Mutating a minibinder against a peptidyl-prolyl cis-trans isomerase

The site posed a mixed chemical problem. One target helix presented nonpolar side chains among lysines, an arginine and several amides, while a neighboring patch offered tyrosine rings, a glutamate and backbone polar groups. A binder had to cover the greasy surfaces without leaving the polar groups short of partners.

The target was a peptidyl-prolyl cis-trans isomerase from the FCB group of bacteria, and the binder had 64 residues and three helices. All structures and binding changes came from computation, with nothing measured.

Target sequence: MKPLFLILLLSLLFQFCTDAQPRKPINKSKTSFLNNSAQRNKALLAREESLLKMAAEQDSAFSFQLTATGFLYAYQHVENSESPLPVKGEKVKFEYQIETLDQKVLYSRSTLGVTEYAIDEEDFLPALREGLRLMREGDIVVFLFPSYLCYGYQGDGDKIKINQPLRFTIWRLPIS

Starting binder sequence: MKTLEDFSKEDKKKLEDIFEEYDRKQKGKKPSKKIREKAEKVFKKNLGPYYKDQFLQFMSDYFG

The two are predicted to dock like this:
Amino acid sequence: MKPLFLILLLSLLFQFCTDAQPRKPINKSKTSFLNNSAQRNKALLAREESLLKMAAEQDSAFSFQLTATGFLYAYQHVENSESPLPVKGEKVKFEYQIETLDQKVLYSRSTLGVTEYAIDEEDFLPALREGLRLMREGDIVVFLFPSYLCYGYQGDGDKIKINQPLRFTIWRLPIS
Amino acid sequence: MKTLEDFSKEDKKKLEDIFEEYDRKQKGKKPSKKIREKAEKVFKKNLGPYYKDQFLQFMSDYFG
Repeated sequence: MKPLFLILLLSLLFQFCTDAQPRKPINKSKTSFLNNSAQRNKALLAREESLLKMAAEQDSAFSFQLTATGFLYAYQHVENSESPLPVKGEKVKFEYQIETLDQKVLYSRSTLGVTEYAIDEEDFLPALREGLRLMREGDIVVFLFPSYLCYGYQGDGDKIKINQPLRFTIWRLPIS
Repeated sequence: MKTLEDFSKEDKKKLEDIFEEYDRKQKGKKPSKKIREKAEKVFKKNLGPYYKDQFLQFMSDYFG
């Protein structure tokens, strides 16, 4: 019934048999993988949270507020606090700049240019989706974002590294 | 932000079952759309709308 294929354990199955022993059960390695992955993600999130808080504390120009989503923000300019916040489907225009947390410019406002966006459109960078919900026309807001709202584990393959938290400045522009 | 650590025992077991199905049927190949969607559903359920980065990291770690 299982004669050889447990010898298979030695062999084959496209898996290399090693001289070293003992061998561990297959199901045990999946549980171990899940635990290791969870610990790494927890450590990563904790590290980025610390980096964002430090960046906020070191930035004497602003008093940042923490959100439930995990990013911080501060209004650099409030155009009209009586204006409505945008609603789902509303088209907005904006420009933005992306910096490292210590304020080295990675992508300038002029390089990124004017972008038009419909509020809550799902196929859009989460950082921008979240940030624009807080902005009235004419506002300028500085954001400190964890990497999972930006380019995350992969980075952008260019100036934004793997697992890099970022500083955004967003300018909401008049529609007309 | 929650992580995989915060998934319920039931949902962690779903992920293990998905890996066992992959190992049995598809090992050595890219995971099928069906396998990917099953795992993605578990991540979205537990992490909400910003699940994607942790999901993609997890898929890359397991499937290469």

Each design was made from, and compared with, the parent sequence, meaning the best one up to that point.

1. The first design combined Glu5Tyr and Lys12Arg. In the binder's N-terminal loop, Glu5 had formed a salt bridge with target Lys42, while Lys12 in helix 1 had grazed target Leu34. Predicted binding was stronger, and both mutations were kept. Tyr5 lay against target Ala38, Gln39 and Lys42, and Arg12 covered target Leu34 and hydrogen-bonded to Asn35. Wider coverage of the target helix may have outweighed the lost salt bridge, though neither mutation could be credited alone.

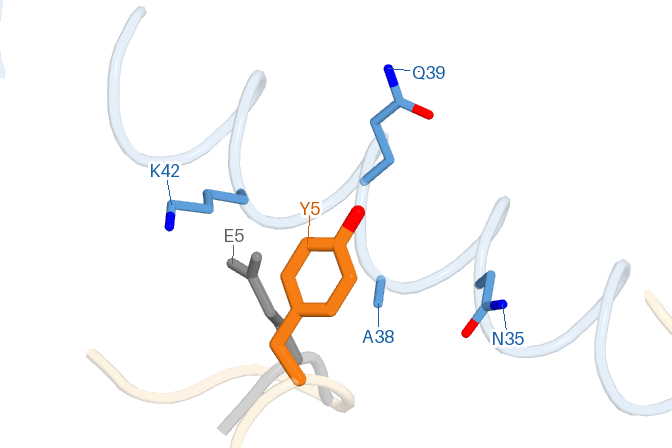
Glu5Tyr, with the old side chain gray, the new one orange, and target Asn35, Ala38, Gln39 and Lys42 blue. Here and below, any dashes link polar atoms that lie close in one sampled model; the description keeps to bonds found in a majority of the models.

2. Leu4Lys, Leu15Tyr and Leu56Phe replaced three binder leucines. Loop residue Leu4 had touched target Ser37 and Ala38, Leu15 in helix 1 had met target Leu34, and Leu56 in helix 3 had rested on target Tyr153, with a backbone hydrogen bond. The design was predicted to bind far more weakly and was dropped. No reliable bound arrangement emerged. A charge beside nonpolar surface, or crowding by either ring, could have been responsible.

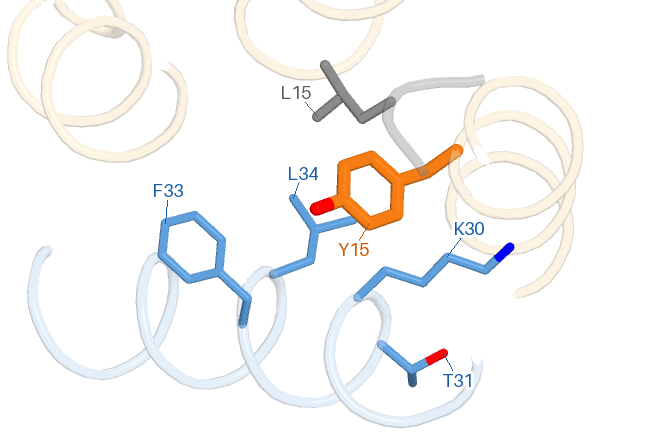
Leu15Tyr near target Lys30, Thr31, Phe33 and Leu34.

3. Glu20Tyr, Tyr50Trp and Ser60Ile came next. Glu20 in helix 1 had brushed target Lys30, and Ser60 in helix 3 had touched target Tyr153. Loop residue Tyr50 had sat among target Thr69, Pro126, Glu130 and Leu149, hydrogen-bonding to Glu130. Predicted binding was much weaker, so the parent sequence stood. The binder could not be placed with confidence. Tryptophan is larger than tyrosine and lacks its hydroxyl, which made position 50 a plausible but unproven cause.

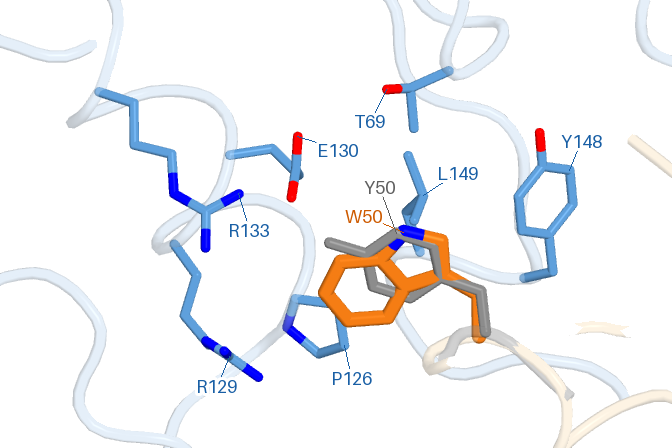
Tyr50Trp among target Thr69, Pro126, Glu130, Tyr148 and Leu149.

4. Thr3Asp was paired with Gln54Thr. Thr3 in the N-terminal loop had contacted target Asn41 and Lys42, and Gln54 in helix 3 had hydrogen-bonded to the same asparagine. The pair was predicted to be strongly deleterious and was not kept. Asp3 found no lasting partner, Thr54 hardly reached target Asn41, and binder Asp61 lost contact with target Phe33. Threonine was probably too short to replace glutamine, and aspartate may have preferred water to the interface.

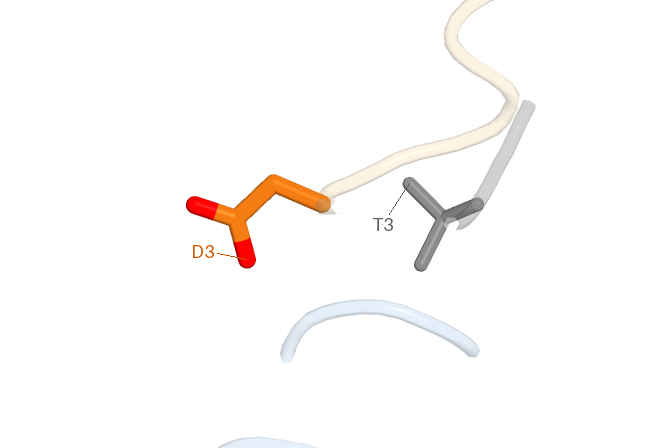
Thr3Asp, with the old binder overlaid on the new pose and no target residue close enough to draw.

5. This design carried Phe19Met, Lys27Pro and Ala39Val. Phe19 in helix 1 had leaned on target Lys30, whereas the binder's loop residue Lys27 and helix 2 residue Ala39 had no persistent target contact. It was predicted to bind far more tightly and became the parent sequence. Met19 reached both Lys30 and Leu34 of the target, while Pro27 and Val39 stayed off the interface. Flexible methionine may have fitted better than a rigid ring, and valine may have improved the binder's own packing, but these effects were not separated.

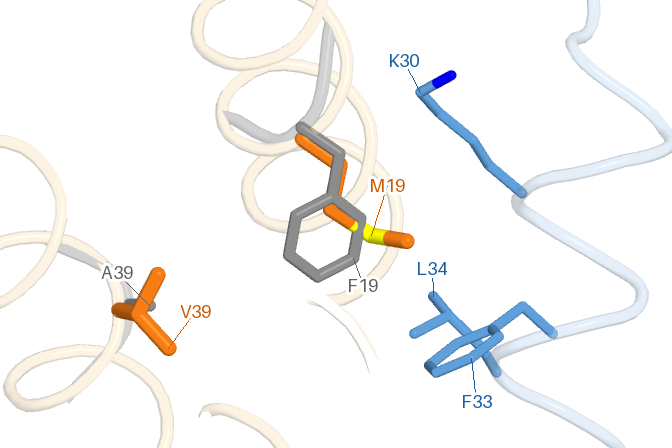
Phe19Met and Ala39Val, shown with target Lys30, Phe33 and Leu34.

6. Met1Tyr and Tyr5Val altered the N-terminal loop. Met1 had lain on target Leu45 and Tyr148, and Tyr5 across target Ala38, Gln39 and Lys42. Predicted binding was far weaker, and both were discarded. Tyr1 kept the partners of methionine, but Val5 reached only target Ala38, and binder Thr3, Gln54 and Leu56 also lost contacts. Such scattered losses suggested a shift in how the binder sat, perhaps caused by the ring at position 1.

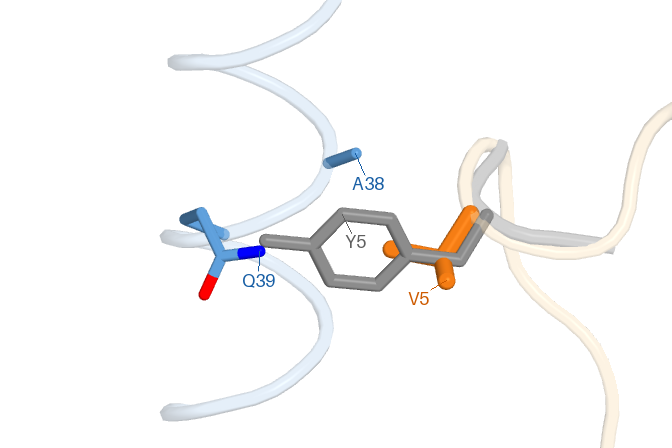
Tyr5Val beside target Ala38 and Gln39, with the old binder overlaid on the new pose.

7. Leu15Tyr, Glu20Trp and Tyr50Arg were tried together. Leu15 had touched target Leu34, Glu20 had touched target Lys30, and Tyr50 had occupied the patch around target Pro126, Glu130 and Leu149. The set was predicted to be highly deleterious and was left behind. There was no trustworthy pose to interpret. Nearby target Glu130 might have suited arginine, but any charge pairing apparently failed to offset the lost ring or the added bulk on helix 1.

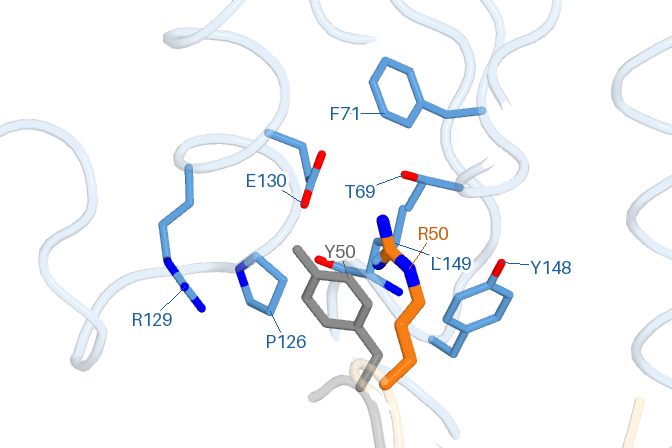
Tyr50Arg, overlaid on the earlier pose, among target Thr69, Pro126, Glu130, Tyr148 and Leu149.

8. Lys2Arg and Tyr5Phe followed. Loop residue Lys2 had only skimmed target Leu45, and Tyr5 had spanned target Ala38, Gln39 and Lys42. The mutations were predicted to be about neutral, leaving the parent sequence in place. Both new side chains kept the old contacts, and binder Tyr62 gained packing against target Lys30. The hydroxyl at position 5 therefore seemed dispensable.

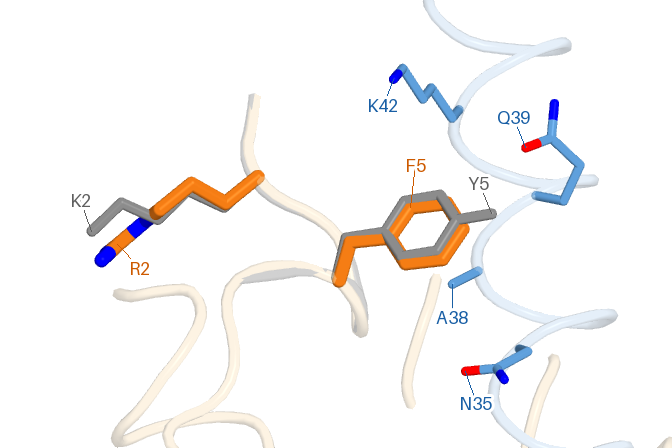
Tyr5Phe and Lys2Arg, shown with target Asn35, Ala38, Gln39 and Lys42.

9. Leu4Phe was combined with Asp53Gln. Leu4 had nestled against target Leu34 and Ala38. Asp53 in helix 3 had touched target Tyr148 and Gly152 and hydrogen-bonded to the backbone of Tyr153. The design was predicted to bind much more weakly and was set aside. Both replacements kept those partners, but packing was lost between binder Glu16 and target Thr31, and between binder Gln54 and target Asn41. The larger side chains may have nudged their neighbors away, or the aspartate's charge may have mattered.

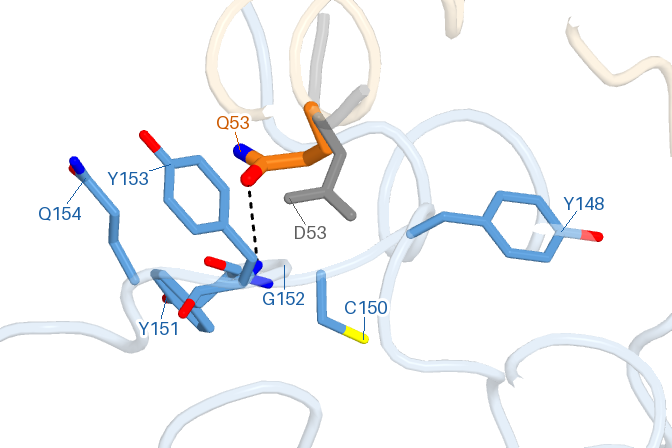
Asp53Gln next to target Tyr148, Gly152, Tyr153 and Gln154.

10. The next design introduced Tyr5Met, Glu20Gln and Ser60Val. Tyr5 had covered target Ala38, Gln39 and Lys42, while Glu20 had met target Lys30 and Ser60 had met target Tyr153. Predicted binding was weaker, and none was retained. Met5 and Val60 preserved the earlier contacts, but Gln20 only grazed target Lys30. Binder Leu4 gained target Ser37 as binder Thr3 lost target Lys42. Removing a negative charge near target Lys30 was one possible cost, and losing the small polar serine was another.

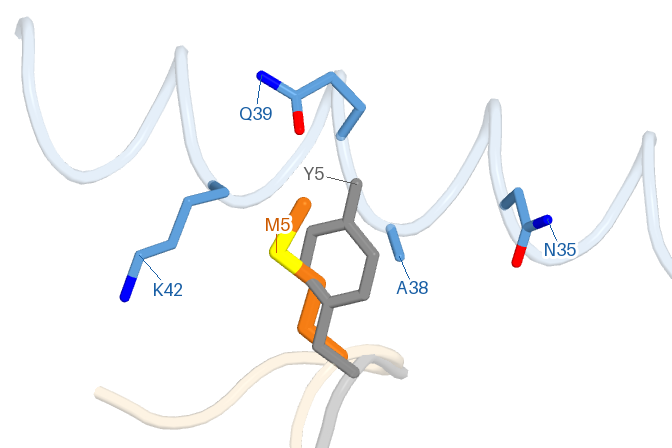
Tyr5Met beside target Asn35, Ala38, Gln39 and Lys42.

11. Leu4Tyr, Gln54Ser and Leu56Trp were made together. Leu4 had contacted target Leu34 and Ala38, Gln54 had reached target Asn41, and Leu56 had lain on target Tyr153. With predicted binding much weaker, the parent sequence was unchanged. Trp56 kept its contacts, but Tyr4 lost target Leu34 and Ser54 no longer held the target. Binder Thr3 and Tyr50 lost contacts too. As in design 4, a shorter residue at position 54 seemed unable to span the gap, and a ring may have fitted poorly at position 4.

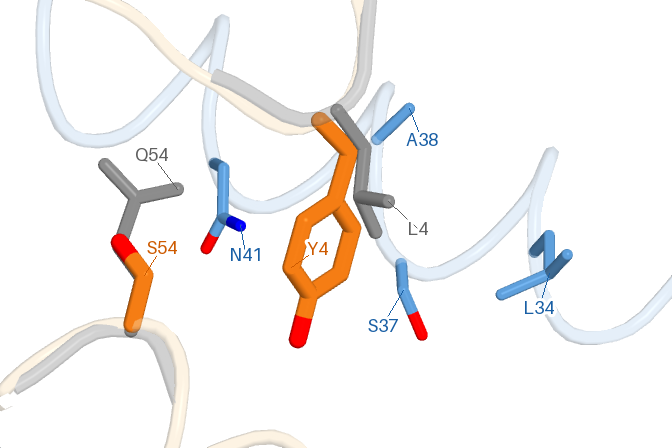
Leu4Tyr and Gln54Ser near target Leu34, Ser37, Ala38 and Asn41, with the old binder overlaid on the new pose.

12. Asp53Pro, Leu56Pro and Tyr62Phe all fell in helix 3. Asp53 and Leu56 had each hydrogen-bonded with target Tyr153, and Tyr62 had rested on target Phe33 while hydrogen-bonding to Lys30. The combination was predicted to be severely deleterious and was rejected. Its bound position was uncertain. Proline lacks a backbone amide hydrogen, so two of them probably distorted the helix, and phenylalanine could not supply the hydroxyl of Tyr62.

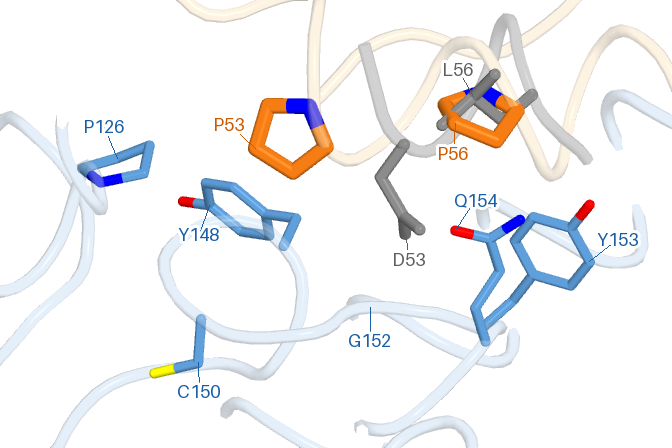
Asp53Pro and Leu56Pro, overlaid on the earlier pose, near target Tyr148, Gly152 and Tyr153.

13. This design contained Thr3Lys, Tyr5Phe and Met19Leu. Thr3 had touched target Asn41 and Lys42, Tyr5 had covered target Ala38, Gln39 and Lys42, and Met19 had bridged target Lys30 and Leu34. It was predicted to bind far more weakly and went no further. Lys3 moved to target Leu45, Phe5 lost target Gln39, Leu19 lost target Leu34, and binder Gln54 left target Asn41. Since Tyr5Phe had been tolerated in design 8, the likelier causes were the long, charged lysine and the shorter reach of leucine.

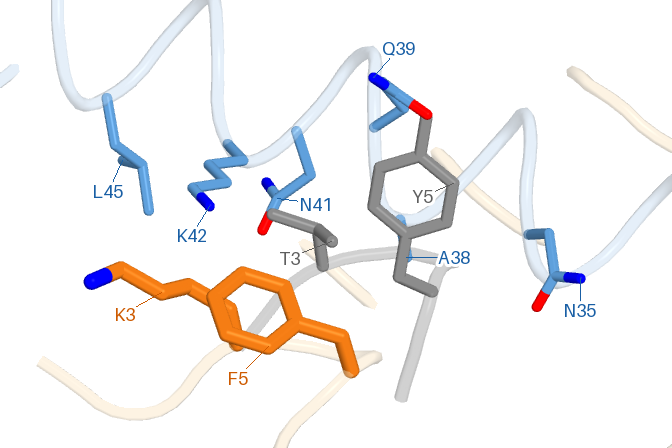
Tyr5Phe and Thr3Lys along target Ala38, Gln39, Asn41, Lys42 and Leu45.

14. Tyr5Glu, Arg12Lys and Pro27Lys restored three starting residues. Tyr5 had lain over target Ala38, Gln39 and Lys42, Arg12 had engaged target Leu34 and Asn35, and Pro27 had no regular target partner. Predicted binding was essentially unchanged, and the parent sequence was retained. Glu5 regained its salt bridge to target Lys42, while Lys12 only brushed target Leu34. This design differed from the start by just Phe19Met and Ala39Val, so that pair appeared sufficient for most of the predicted gain. The contacts did not explain why the advantage seen in design 1 had faded.

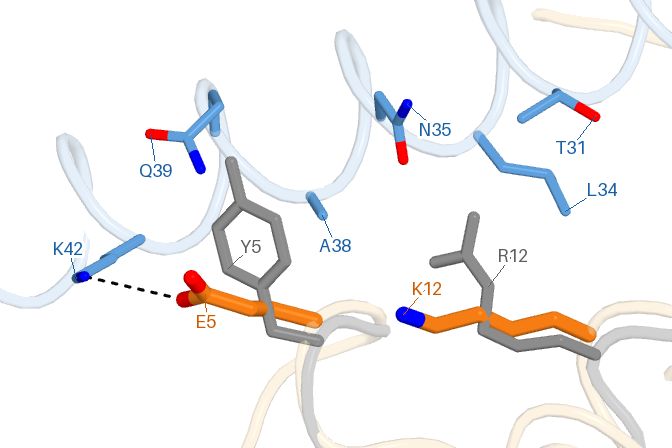
Tyr5Glu and Arg12Lys along target Leu34, Asn35, Ala38, Gln39 and Lys42.

15. Leu4Phe was tried with Gln57Asn. Leu4 had sat against target Leu34 and Ala38, and Gln57 in helix 3 against target Tyr153. The pair was predicted to be strongly deleterious and was dropped. Both positions kept their partners, and Asn57 added a hydrogen bond to target Asn41. However, binder Thr3 lost target Asn41 and Lys42, and binder Tyr50 lost target Thr69. A ring at position 4 again seemed to unsettle other contacts, although it was never tested alone.

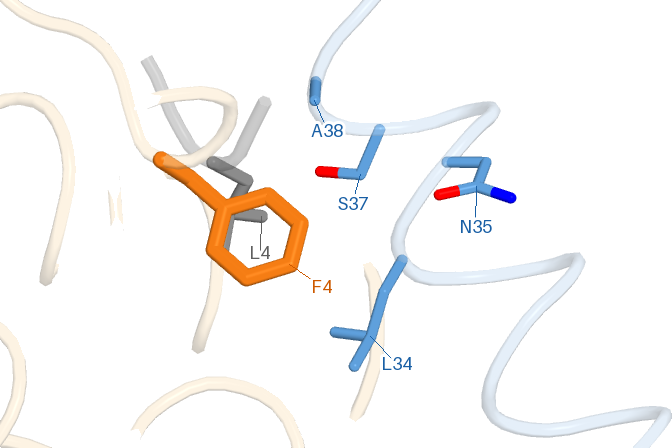
Leu4Phe beside target Leu34, Asn35, Ser37 and Ala38.

16. Thr3Tyr, Gln54Tyr and Leu56Trp added three aromatic side chains. Thr3 had met target Asn41 and Lys42, Gln54 had shared that asparagine, and Leu56 had held target Tyr153. Predicted binding was far weaker, and the parent sequence stayed. Tyr3 touched target Ser37 and Asn41, and Tyr54 touched target Asn41 and Tyr148, but Trp56 came away from the target. Binder Tyr5, Tyr50 and Asp53 also lost contacts. Two rings around target Asn41 may have wedged the surfaces apart.

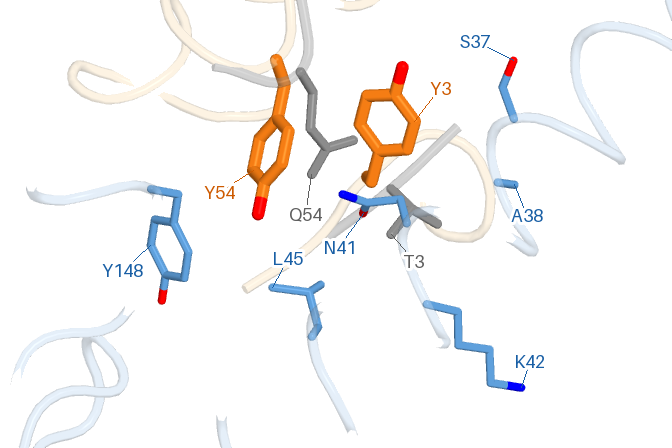
Thr3Tyr and Gln54Tyr near target Ser37, Asn41, Lys42 and Tyr148.

17. Met19Leu, Asp23Tyr and Ser60Arg were combined. Met19 had contacted target Lys30 and Leu34, Asp23 in helix 1 had formed a salt bridge with that lysine, and Ser60 had touched target Tyr153. The design was predicted to bind much more weakly and was not adopted. No dependable model of the complex resulted. Losing the salt bridge was a reasonable suspect, as were the leucine shared with design 13 and the long arginine in place of serine.

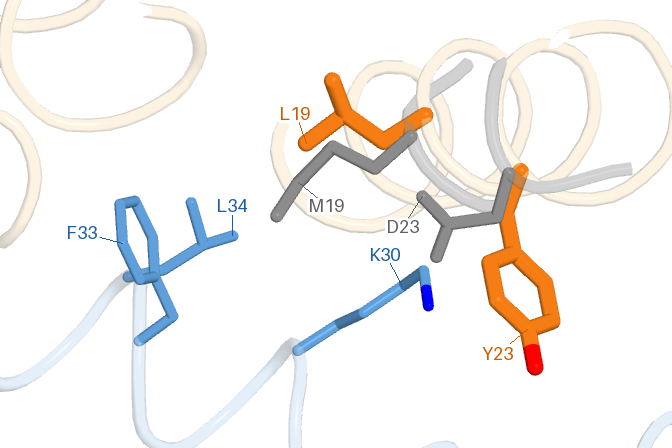
Asp23Tyr and Met19Leu, overlaid on the earlier pose, near target Lys30, Phe33 and Leu34.

The best overall was design 5, which carried Glu5Tyr, Lys12Arg, Phe19Met, Lys27Pro and Ala39Val. It was predicted to bind far more tightly than the starting binder, and its interface was modelled with confidence.

Final binder sequence: MKTLYDFSKEDRKKLEDIMEEYDRKQPGKKPSKKIREKVEKVFKKNLGPYYKDQFLQFMSDYFG

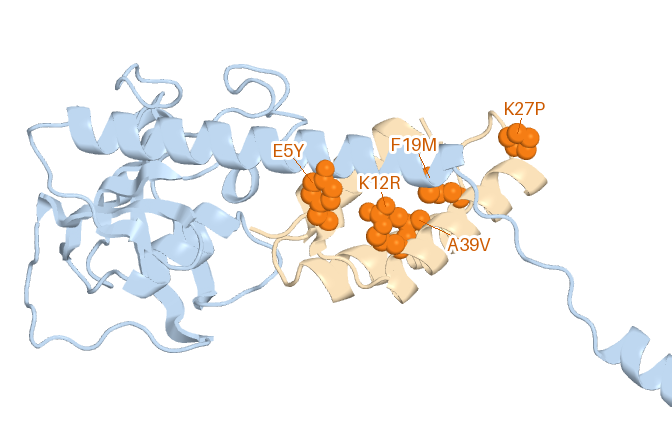
The final complex, with the target pale blue, the binder pale orange, and side chains that differ from the start as orange spheres.

Along the target helix, the predictions favored nonpolar side chains without rings around target Leu34: leucine at binder positions 4 and 15, and methionine at 19, accompanied by Val39 away from the interface. Binder Phe58, never varied, covered target Phe33 and Leu34, with binder Tyr62 also on that phenylalanine. Binder acids bordered this patch, with Glu20 and Asp23 at target Lys30, Glu16 at target Thr31, and Asp61 at target Arg40. Around target Asn41, the preference was for uncharged polar residues, a compact Thr3 and a longer Gln54.

On the neighboring patch, the predictions favored keeping binder Tyr50 hydrogen-bonded to target Glu130, binder Met1 on target Leu45 and Tyr148, and an intact helix 3 presenting Asp53, Leu56, Gln57 and Ser60 to target Tyr153. Binder position 5 accepted tyrosine, phenylalanine or glutamate, and positions 2 and 12 accepted lysine or arginine. Because mutations always came in groups, these individual preferences remained inferences. On that basis, the predictions argued against rings at binder positions 4 and 15, charge or bulk at 3, shorter residues at 54, replacement of Tyr50, prolines in helix 3, and removal of the acids facing target Lys30.